# Side chains at the interface of a minibinder and a replication protein O domain

The starting design is a 77-residue minibinder that lays its first strand alongside a strand of the target, while its second strand and its helix meet the target's helices. The target is a bacteriophage lambda Replication protein O N-terminal domain-containing protein from a marine sediment metagenome.

Starting design: MKRFIKIFRVKDPKTGKDIYIFRLIEKDDNGKEKILVKLEVKDGKISLEILGEKKLLSVIKDFLKLMIELGEENVNN

Target: MSKKKRKVNPWNPLPPYAQIEEKLVRSKGFSSLKAHTKWLYVEFRLRYKGNNPRKIILTKDEAKKFMNKATFKADCRILIKLGFIDLVKRGGFYNQPHIWGLSKRWEKYGTKGFIEVDIDKLFPEILKKK

The two are predicted to dock like this:
Amino acid sequence: MSKKKRKVNPWNPLPPYAQIEEKLVRSKGFSSLKAHTKWLYVEFRLRYKGNNPRKIILTKDEAKKFMNKATFKADCRILIKLGFIDLVKRGGFYNQPHIWGLSKRWEKYGTKGFIEVDIDKLFPEILKKK
Amino acid sequence: MKRFIKIFRVKDPKTGKDIYIFRLIEKDDNGKEKILVKLEVKDGKISLEILGEKKLLSVIKDFLKLMIELGEENVNN
């Protein structure tokens, strides 16, 4: 009886969850984030199912539930810059969503080993202007 | 021995609203998990239970502040 901390129900699986390491939470990069940016990272981690670290979809329409579009765009760039996520495949054409990846680059943020990403090359808004 | 936060988003079947559950967990080398802090956000109420040392609140306090801010943003818009 006391060996089981929770009821096991084989037809009612555990809800999806984000698992975030203490090292990440205490990191310089994560500590510097505003609350809404930290939450956006949680939303990315909530979509991680164990086998899809480089195949995460989170669209601006999904993000409307908790932030406006401009904030979503800006926060994604911050998360890329600090090494928490990567843009694995750019979407936009033919209703294809962006495909995101979880990153461990944040572990080296603020050190010589940090791998920077050129945000302007990932999001070439100048192409819209020709 | 490693620590991490598990964050669950569960839909309340009565209201359709999200319930957020945060657990600060310590996992030993054998894979046994021990809950050190529980934080629940339901219906605008925050419940906090500390099962480990009080200093461990620092790991989860940013999420507590974040849940308060997100609740305020939903109300103010």

Backbone hydrogen bonds join binder Arg3, Ile5 and Ile7 to target Glu22, Ile20 and Ala18, respectively. Binder Arg3, Arg9 and Asp62 form salt bridges with target Glu22, Glu43 and Lys38, in that order. Binder Tyr20, Phe22, Leu66, Met67 and Leu70 gather around the target's Trp39.

All structures and binding outcomes here are computational estimates, and none has been measured. Each step mutates the working design, the best binder so far, and is compared with it.

## 1. What do p.Arg3Lys and p.Lys6Val do in the first strand?

Together they are predicted to boost binding, and both are carried forward. Binder Lys3 keeps the backbone hydrogen bond to target Glu22 but lacks the salt bridge. Binder Val6 meets target Gln19, whereas the lysine lay against Tyr17. Nearby, binder Phe4 gains contact with target Ile20 and Glu21, and binder Ile5 with target Val25, although the binder's helix loses some contacts. A closer fit along the strand may explain the gain, but neither mutation can be credited alone.

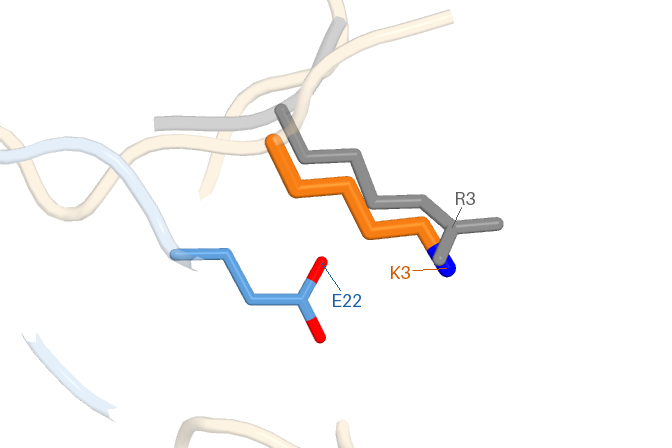
The p.Arg3Lys site beside target Glu22, with the old side chain gray, the new one orange and the target blue. Throughout, dashed lines are the polar contacts of just the one model drawn; a bond that most other predictions lack is treated as absent in the text.

## 2. How does p.Asp62Asn fare in the helix?

It is expected to hurt, so aspartate stays. Binder Asp62 only grazes target Ala35 and Lys38, and the uncharged asparagine is just as marginal beside Val25 and Lys38. Elsewhere, binder Ile7 loses target Trp39 and contacts along the binder's helix rearrange. The faint contacts at position 62 do not explain the decline.

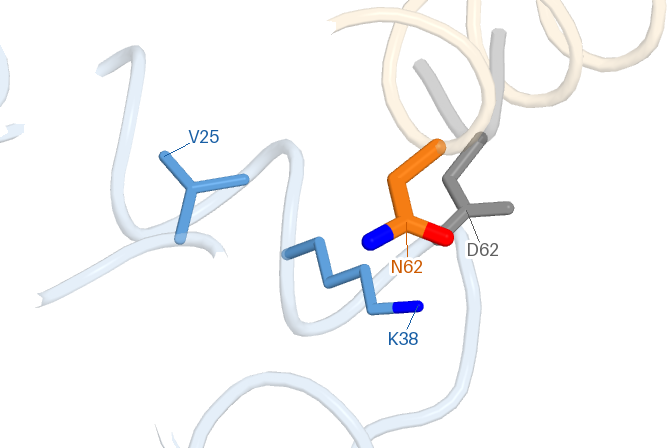
The p.Asp62Asn site near target Val25 and Lys38, with the old binder laid onto the new pose.

## 3. What happens with p.Phe4Leu in the first strand and p.Leu70Arg in the helix?

The pair is predicted to be neutral and is not kept. The smaller binder Leu4 retains target Glu21 but gives up Gln19 and Ile20. Binder Arg70 touches target Phe66, as leucine does, and adds a hydrogen bond to its backbone. Loss and gain may cancel, or both may matter little.

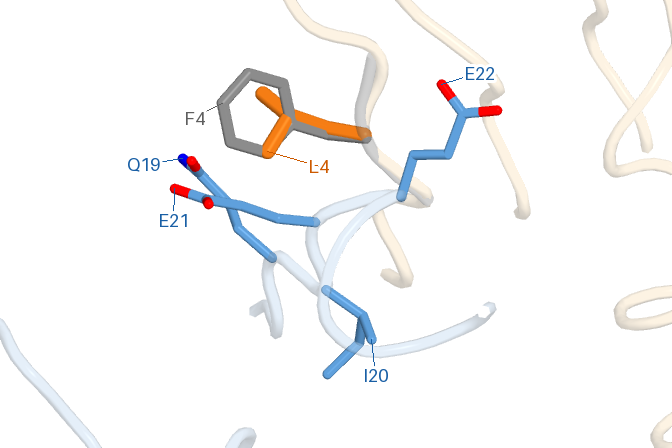
The p.Phe4Leu site with target Gln19, Ile20, Glu21 and Glu22.

## 4. What about p.Phe4Lys at the same strand position?

This variant is less likely to bind, by the model, and phenylalanine remains. Binder Lys4 hydrogen-bonds to target Gln19 but lacks the ring's contacts with Ile20 and Glu21, and binder Ile5 parts from target Val25. A nonpolar side chain may suit this surface better than a flexible, charged one.

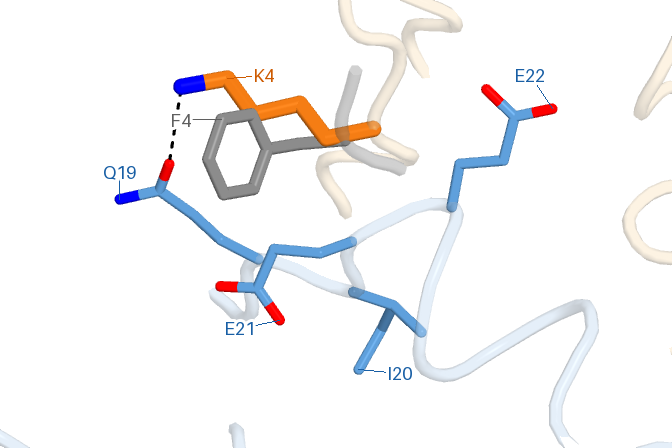
The p.Phe4Lys mutation opposite target Gln19 through Glu22.

## 5. What is the effect of p.Gly52Ile in a binder loop?

The mutation is predicted to be beneficial and joins the working design. Neither glycine nor isoleucine keeps up any contact with the target, but the binder shifts its position. Binder Asp62 gains a salt bridge to target Arg26, and binder Phe63 settles against target Glu22 and Val25, while binder Phe4 leaves target Ile20 and Glu21. The effect appears indirect, perhaps because isoleucine restricts a loop that glycine leaves flexible.

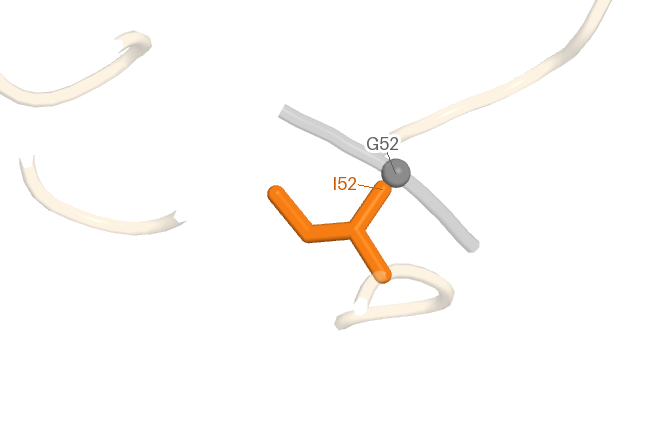
The p.Gly52Ile site, with no target residue close enough to be drawn.

## 6. What does p.Arg9Gly do in the first strand?

It is predicted to diminish binding sharply and is dropped. Binder Arg9 forms a salt bridge with target Glu43, rests against Leu46 and makes a backbone hydrogen bond with Pro16, despite the like charge of target Arg47 nearby. The glycine variant cannot be placed reliably on the target. Removing the side chain probably costs the charge pairing and may also loosen the strand.

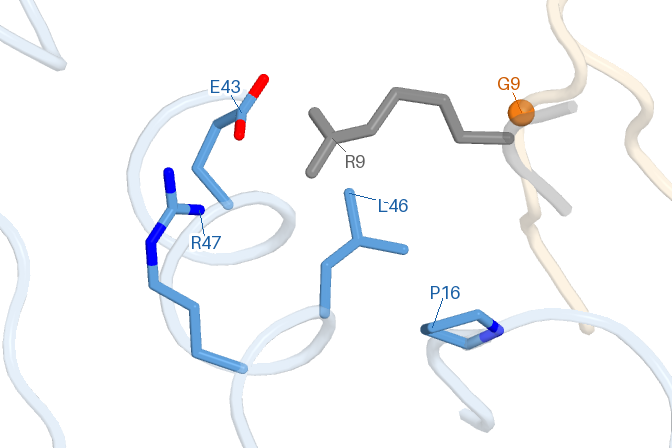
The p.Arg9Gly site with target Pro16, Glu43, Leu46 and Arg47.

## 7. How does the same strand respond to p.Ile7Trp?

By the model, this variant is far less likely to bind, so isoleucine stays. Binder Ile7 pairs its backbone with target Ala18 and sets its side chain against Val42. With tryptophan, no dependable arrangement of the complex emerges. The large rings plausibly need more room than this site offers.

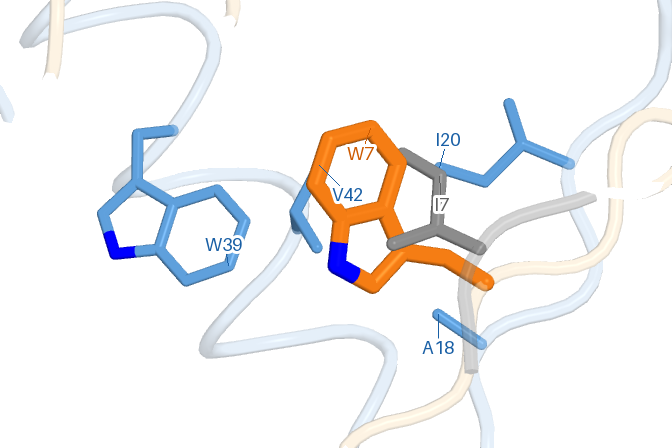
The p.Ile7Trp mutation among target Ala18, Ile20, Trp39 and Val42.

## 8. What follows from p.Ile5Ala and p.Ile7Val along that strand?

Predicted binding is about the same, and neither is kept. Both smaller residues preserve the backbone hydrogen bonds to target Ile20 and Ala18, and binder Val7 touches target Trp39 as well as Val42. Among other changes, binder Tyr20 gains a hydrogen bond to target Glu43, while binder Lys3 loses its bond to target Glu22. The strand pairing seems to tolerate smaller side chains here.

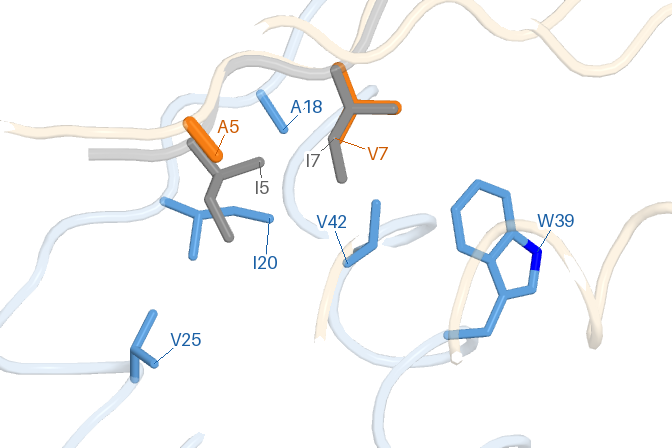
The p.Ile5Ala and p.Ile7Val sites with target Ala18, Ile20, Val25, Trp39 and Val42.

## 9. How do p.Val6Lys in the first strand and p.Asn74Ile in the helix fare?

They are expected to help, and both enter the working design. Position 6 returns to its starting lysine, which lies against target Tyr17 as valine does in the current pose. Binder Ile74 stays against target Trp39 without asparagine's hydrogen bond, and binder Asn77 gains contact with target Phe66. A nonpolar neighbor may suit the tryptophan ring better, though the two mutations are not tested separately.

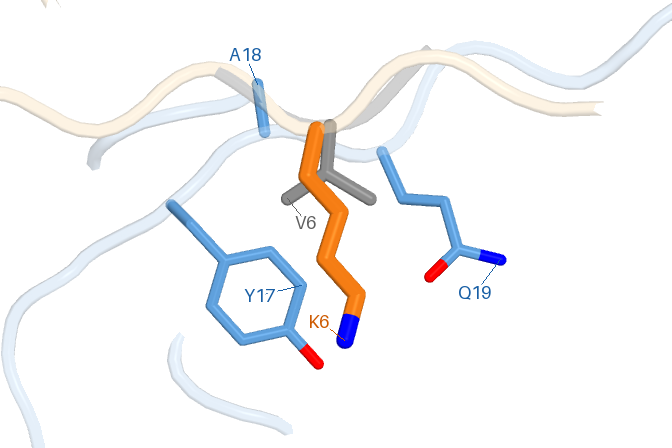
The p.Val6Lys site beside target Tyr17, Ala18 and Gln19.

## 10. What comes of p.Tyr20Trp in the second strand with p.Glu69Phe in the helix?

The combination is predicted to be deleterious and is set aside. Binder Trp20 keeps target Trp39 and also reaches Leu46. Binder Phe69 keeps target Ala35 and Lys38 and adds Lys34, but cannot form glutamate's salt bridge with Lys38. Losing an acid beside these lysines may outweigh the added contact, although the bulkier ring at position 20 could also be responsible.

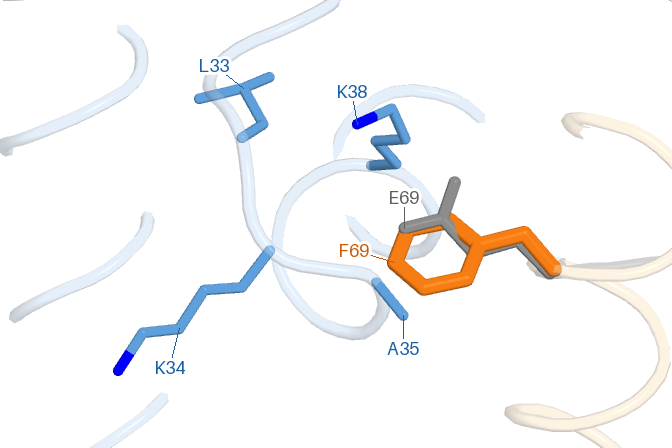
The p.Glu69Phe site with target Leu33, Lys34, Ala35 and Lys38.

## 11. What do p.Phe4Trp in the first strand and p.Asp62Leu in the helix change?

They are expected to make little difference, so the working design stands. Binder Trp4 touches target Gln19 just as phenylalanine does. Binder Leu62 exchanges the salt bridge with target Arg26 for nonpolar contact with Val25 and Arg26, which may compensate for it.

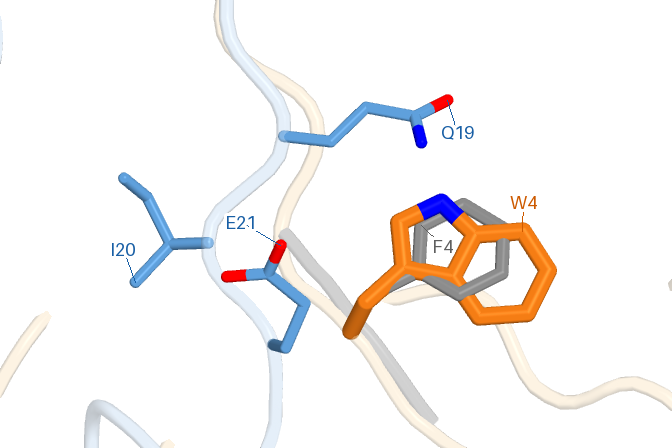
The p.Phe4Trp mutation beside target Gln19, Ile20 and Glu21.

## 12. How does p.Phe4Ile compare in the first strand?

It is predicted to be neutral and is not adopted. Isoleucine takes over the ring's contact with target Gln19, suggesting that this position need not be aromatic.

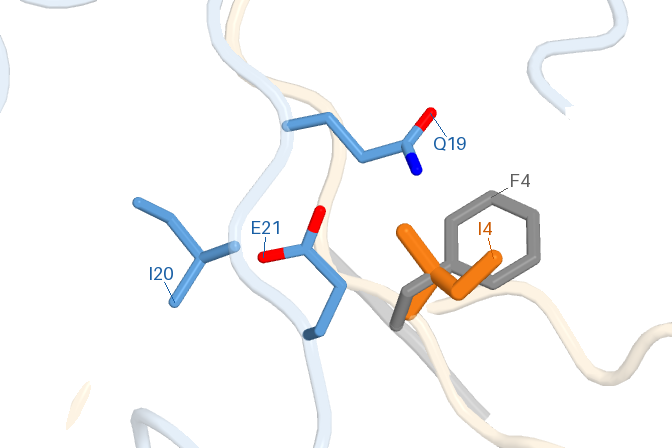
The p.Phe4Ile mutation beside target Gln19, Ile20 and Glu21.

## 13. What happens with p.Phe8Leu and p.Tyr20Phe in the first and second strands?

The variant is about as likely to bind, by the model, and is not kept. Binder Phe8 rests on target Tyr17, whereas leucine only brushes Pro15, Pro16 and Tyr17. Binder Phe20 preserves tyrosine's contact with target Trp39. Neither the ring at position 8 nor the hydroxyl at position 20 appears essential.

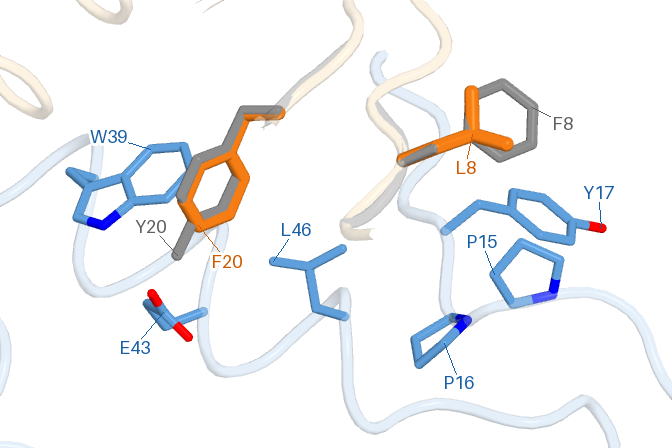
The p.Phe8Leu and p.Tyr20Phe sites with target Pro15, Pro16, Tyr17, Trp39, Glu43 and Leu46.

## 14. What does p.Phe22Arg do in the second strand?

This mutation is expected to hurt greatly and is discarded. Binder Phe22 makes only glancing contact with target Trp39, yet arginine leaves the binder without a trustworthy placement. So slight a contact does not explain the loss. The ring may support the binder's own nonpolar core, where a charge would be costly.

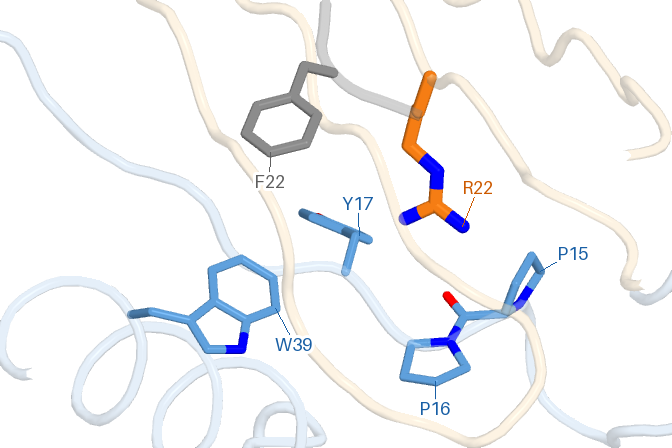
The p.Phe22Arg variant laid onto the earlier design's pose, with target Pro15, Pro16, Tyr17 and Trp39.

## 15. What is the effect of p.Tyr20Phe alone?

Predicted binding is essentially unchanged, and tyrosine stays. Either ring lies against target Trp39, so the hydroxyl seems dispensable. This also suggests that p.Phe8Leu has little effect in step 13.

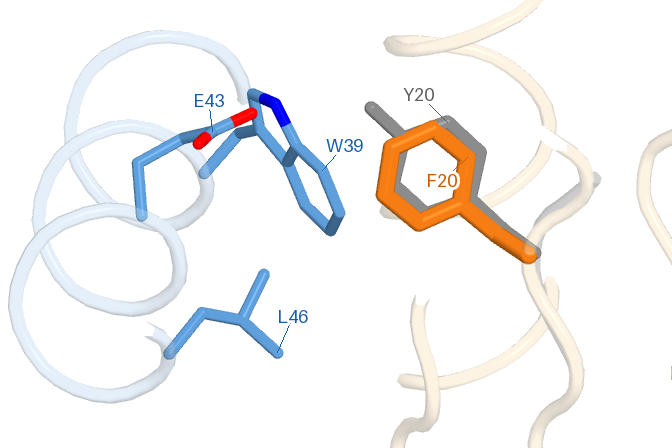
The p.Tyr20Phe site with target Trp39, Glu43 and Leu46.

## 16. How does the helix respond to p.Glu73Phe and p.Ile74Val?

The prediction is neutral, and neither is carried forward. Binder Phe73 keeps glutamate's contacts with target His36 and Trp39 while trading Ala35 for Phe66. Binder Val74 still meets target Trp39, and binder Phe22 now rests against it too. The tryptophan remains covered, which may be why little changes.

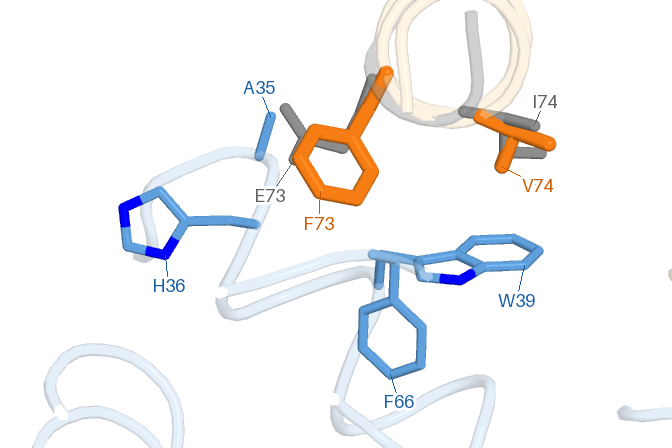
The p.Glu73Phe and p.Ile74Val sites with target Ala35, His36, Trp39 and Phe66.

## 17. What follows from p.Lys3Arg and p.Phe8Arg in the first strand?

The pair is expected neither to help nor to hurt and is not kept. Binder Lys3 only skims target Glu21 and Glu22, whereas arginine makes a backbone hydrogen bond with Glu22. Binder Arg8 retains the contact with target Tyr17 and hydrogen-bonds to the backbone of Pro15. These bonds may add little because they replace bonds to water.

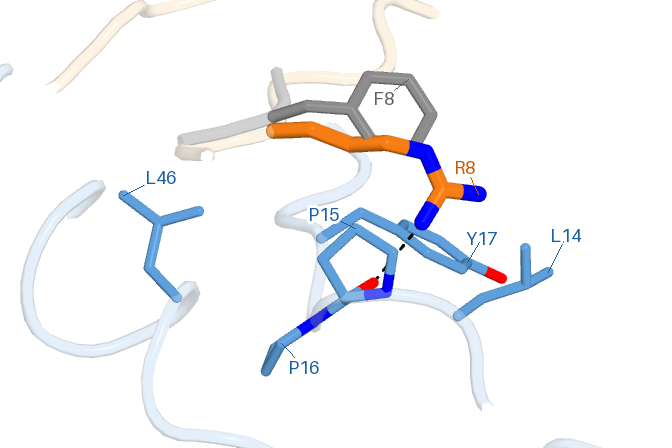
The p.Phe8Arg site with target Leu14, Pro15, Pro16, Tyr17 and Leu46.

## 18. What do p.Lys3Gln and p.Ile5Tyr do in that strand?

They are predicted to be strongly deleterious and are rejected. Binder Gln3 gains a backbone hydrogen bond to target Glu22. Binder Tyr5 keeps the backbone bond to target Ile20 and adds contact with Ile20 and Val25, while binder Glu69 loses its close fit against target Lys38. These contacts do not account for so large a drop. Crowding by tyrosine is plausible, but neither mutation is tested alone.

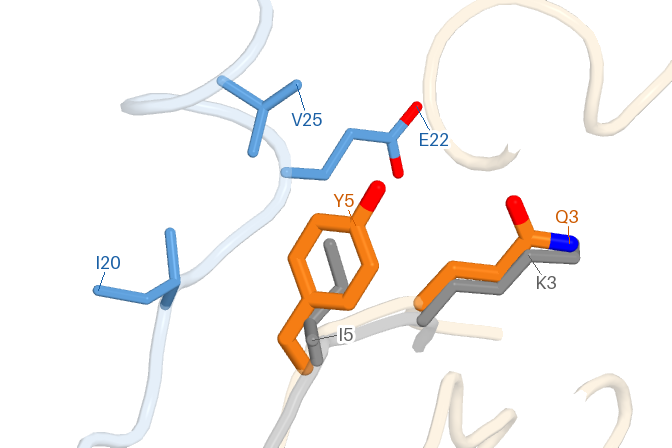
The p.Lys3Gln and p.Ile5Tyr sites with target Ile20, Glu22 and Val25.

## The best-ranked design

The working design from step 9 ranks highest and is far more likely to bind than the start, by the model, with a confidently predicted interface. Its net mutations are p.Arg3Lys, p.Gly52Ile and p.Asn74Ile.

Final design: MKKFIKIFRVKDPKTGKDIYIFRLIEKDDNGKEKILVKLEVKDGKISLEILIEKKLLSVIKDFLKLMIELGEEIVNN

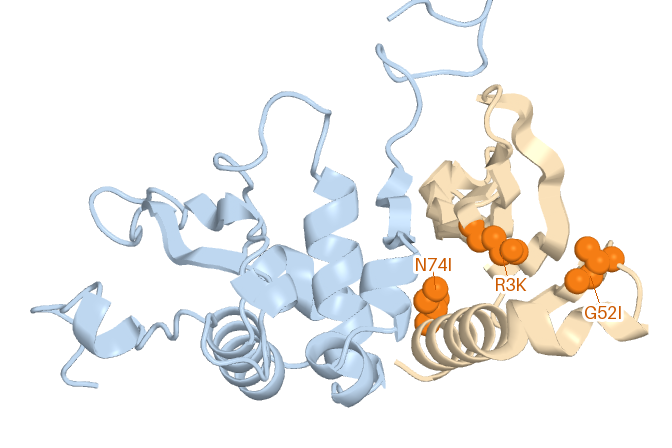
The whole final complex, with the target pale blue, the binder pale orange and side chains that differ from the start as orange spheres.

## What this target wants from a binder

The predictions favor a strand that pairs with target Ala18 and Ile20, carrying modest nonpolar side chains at binder positions 5 and 7 and an arginine at position 9 to meet target Glu43. Binder position 4 accepts various nonpolar residues, while position 8 appears to tolerate leucine or arginine.

Around target Trp39, they favor phenylalanine or tyrosine at binder position 20 and an aliphatic residue at 74, alongside binder Leu70 and Glu73. The binder's helix also covers target Val25 with Phe63 and Leu66, and its Asp62 and Glu69 pair with target Arg26 and Lys38, though leucine appears acceptable at 62. Binder Phe22 and Ile52 are favored despite little or no target contact.

The predictions argue against binder Lys4, Trp7, Gly9, Arg22 and Asn62, and against the combinations Gln3 with Tyr5 and Trp20 with Phe69. Extra contact from a larger side chain does not by itself improve predicted binding.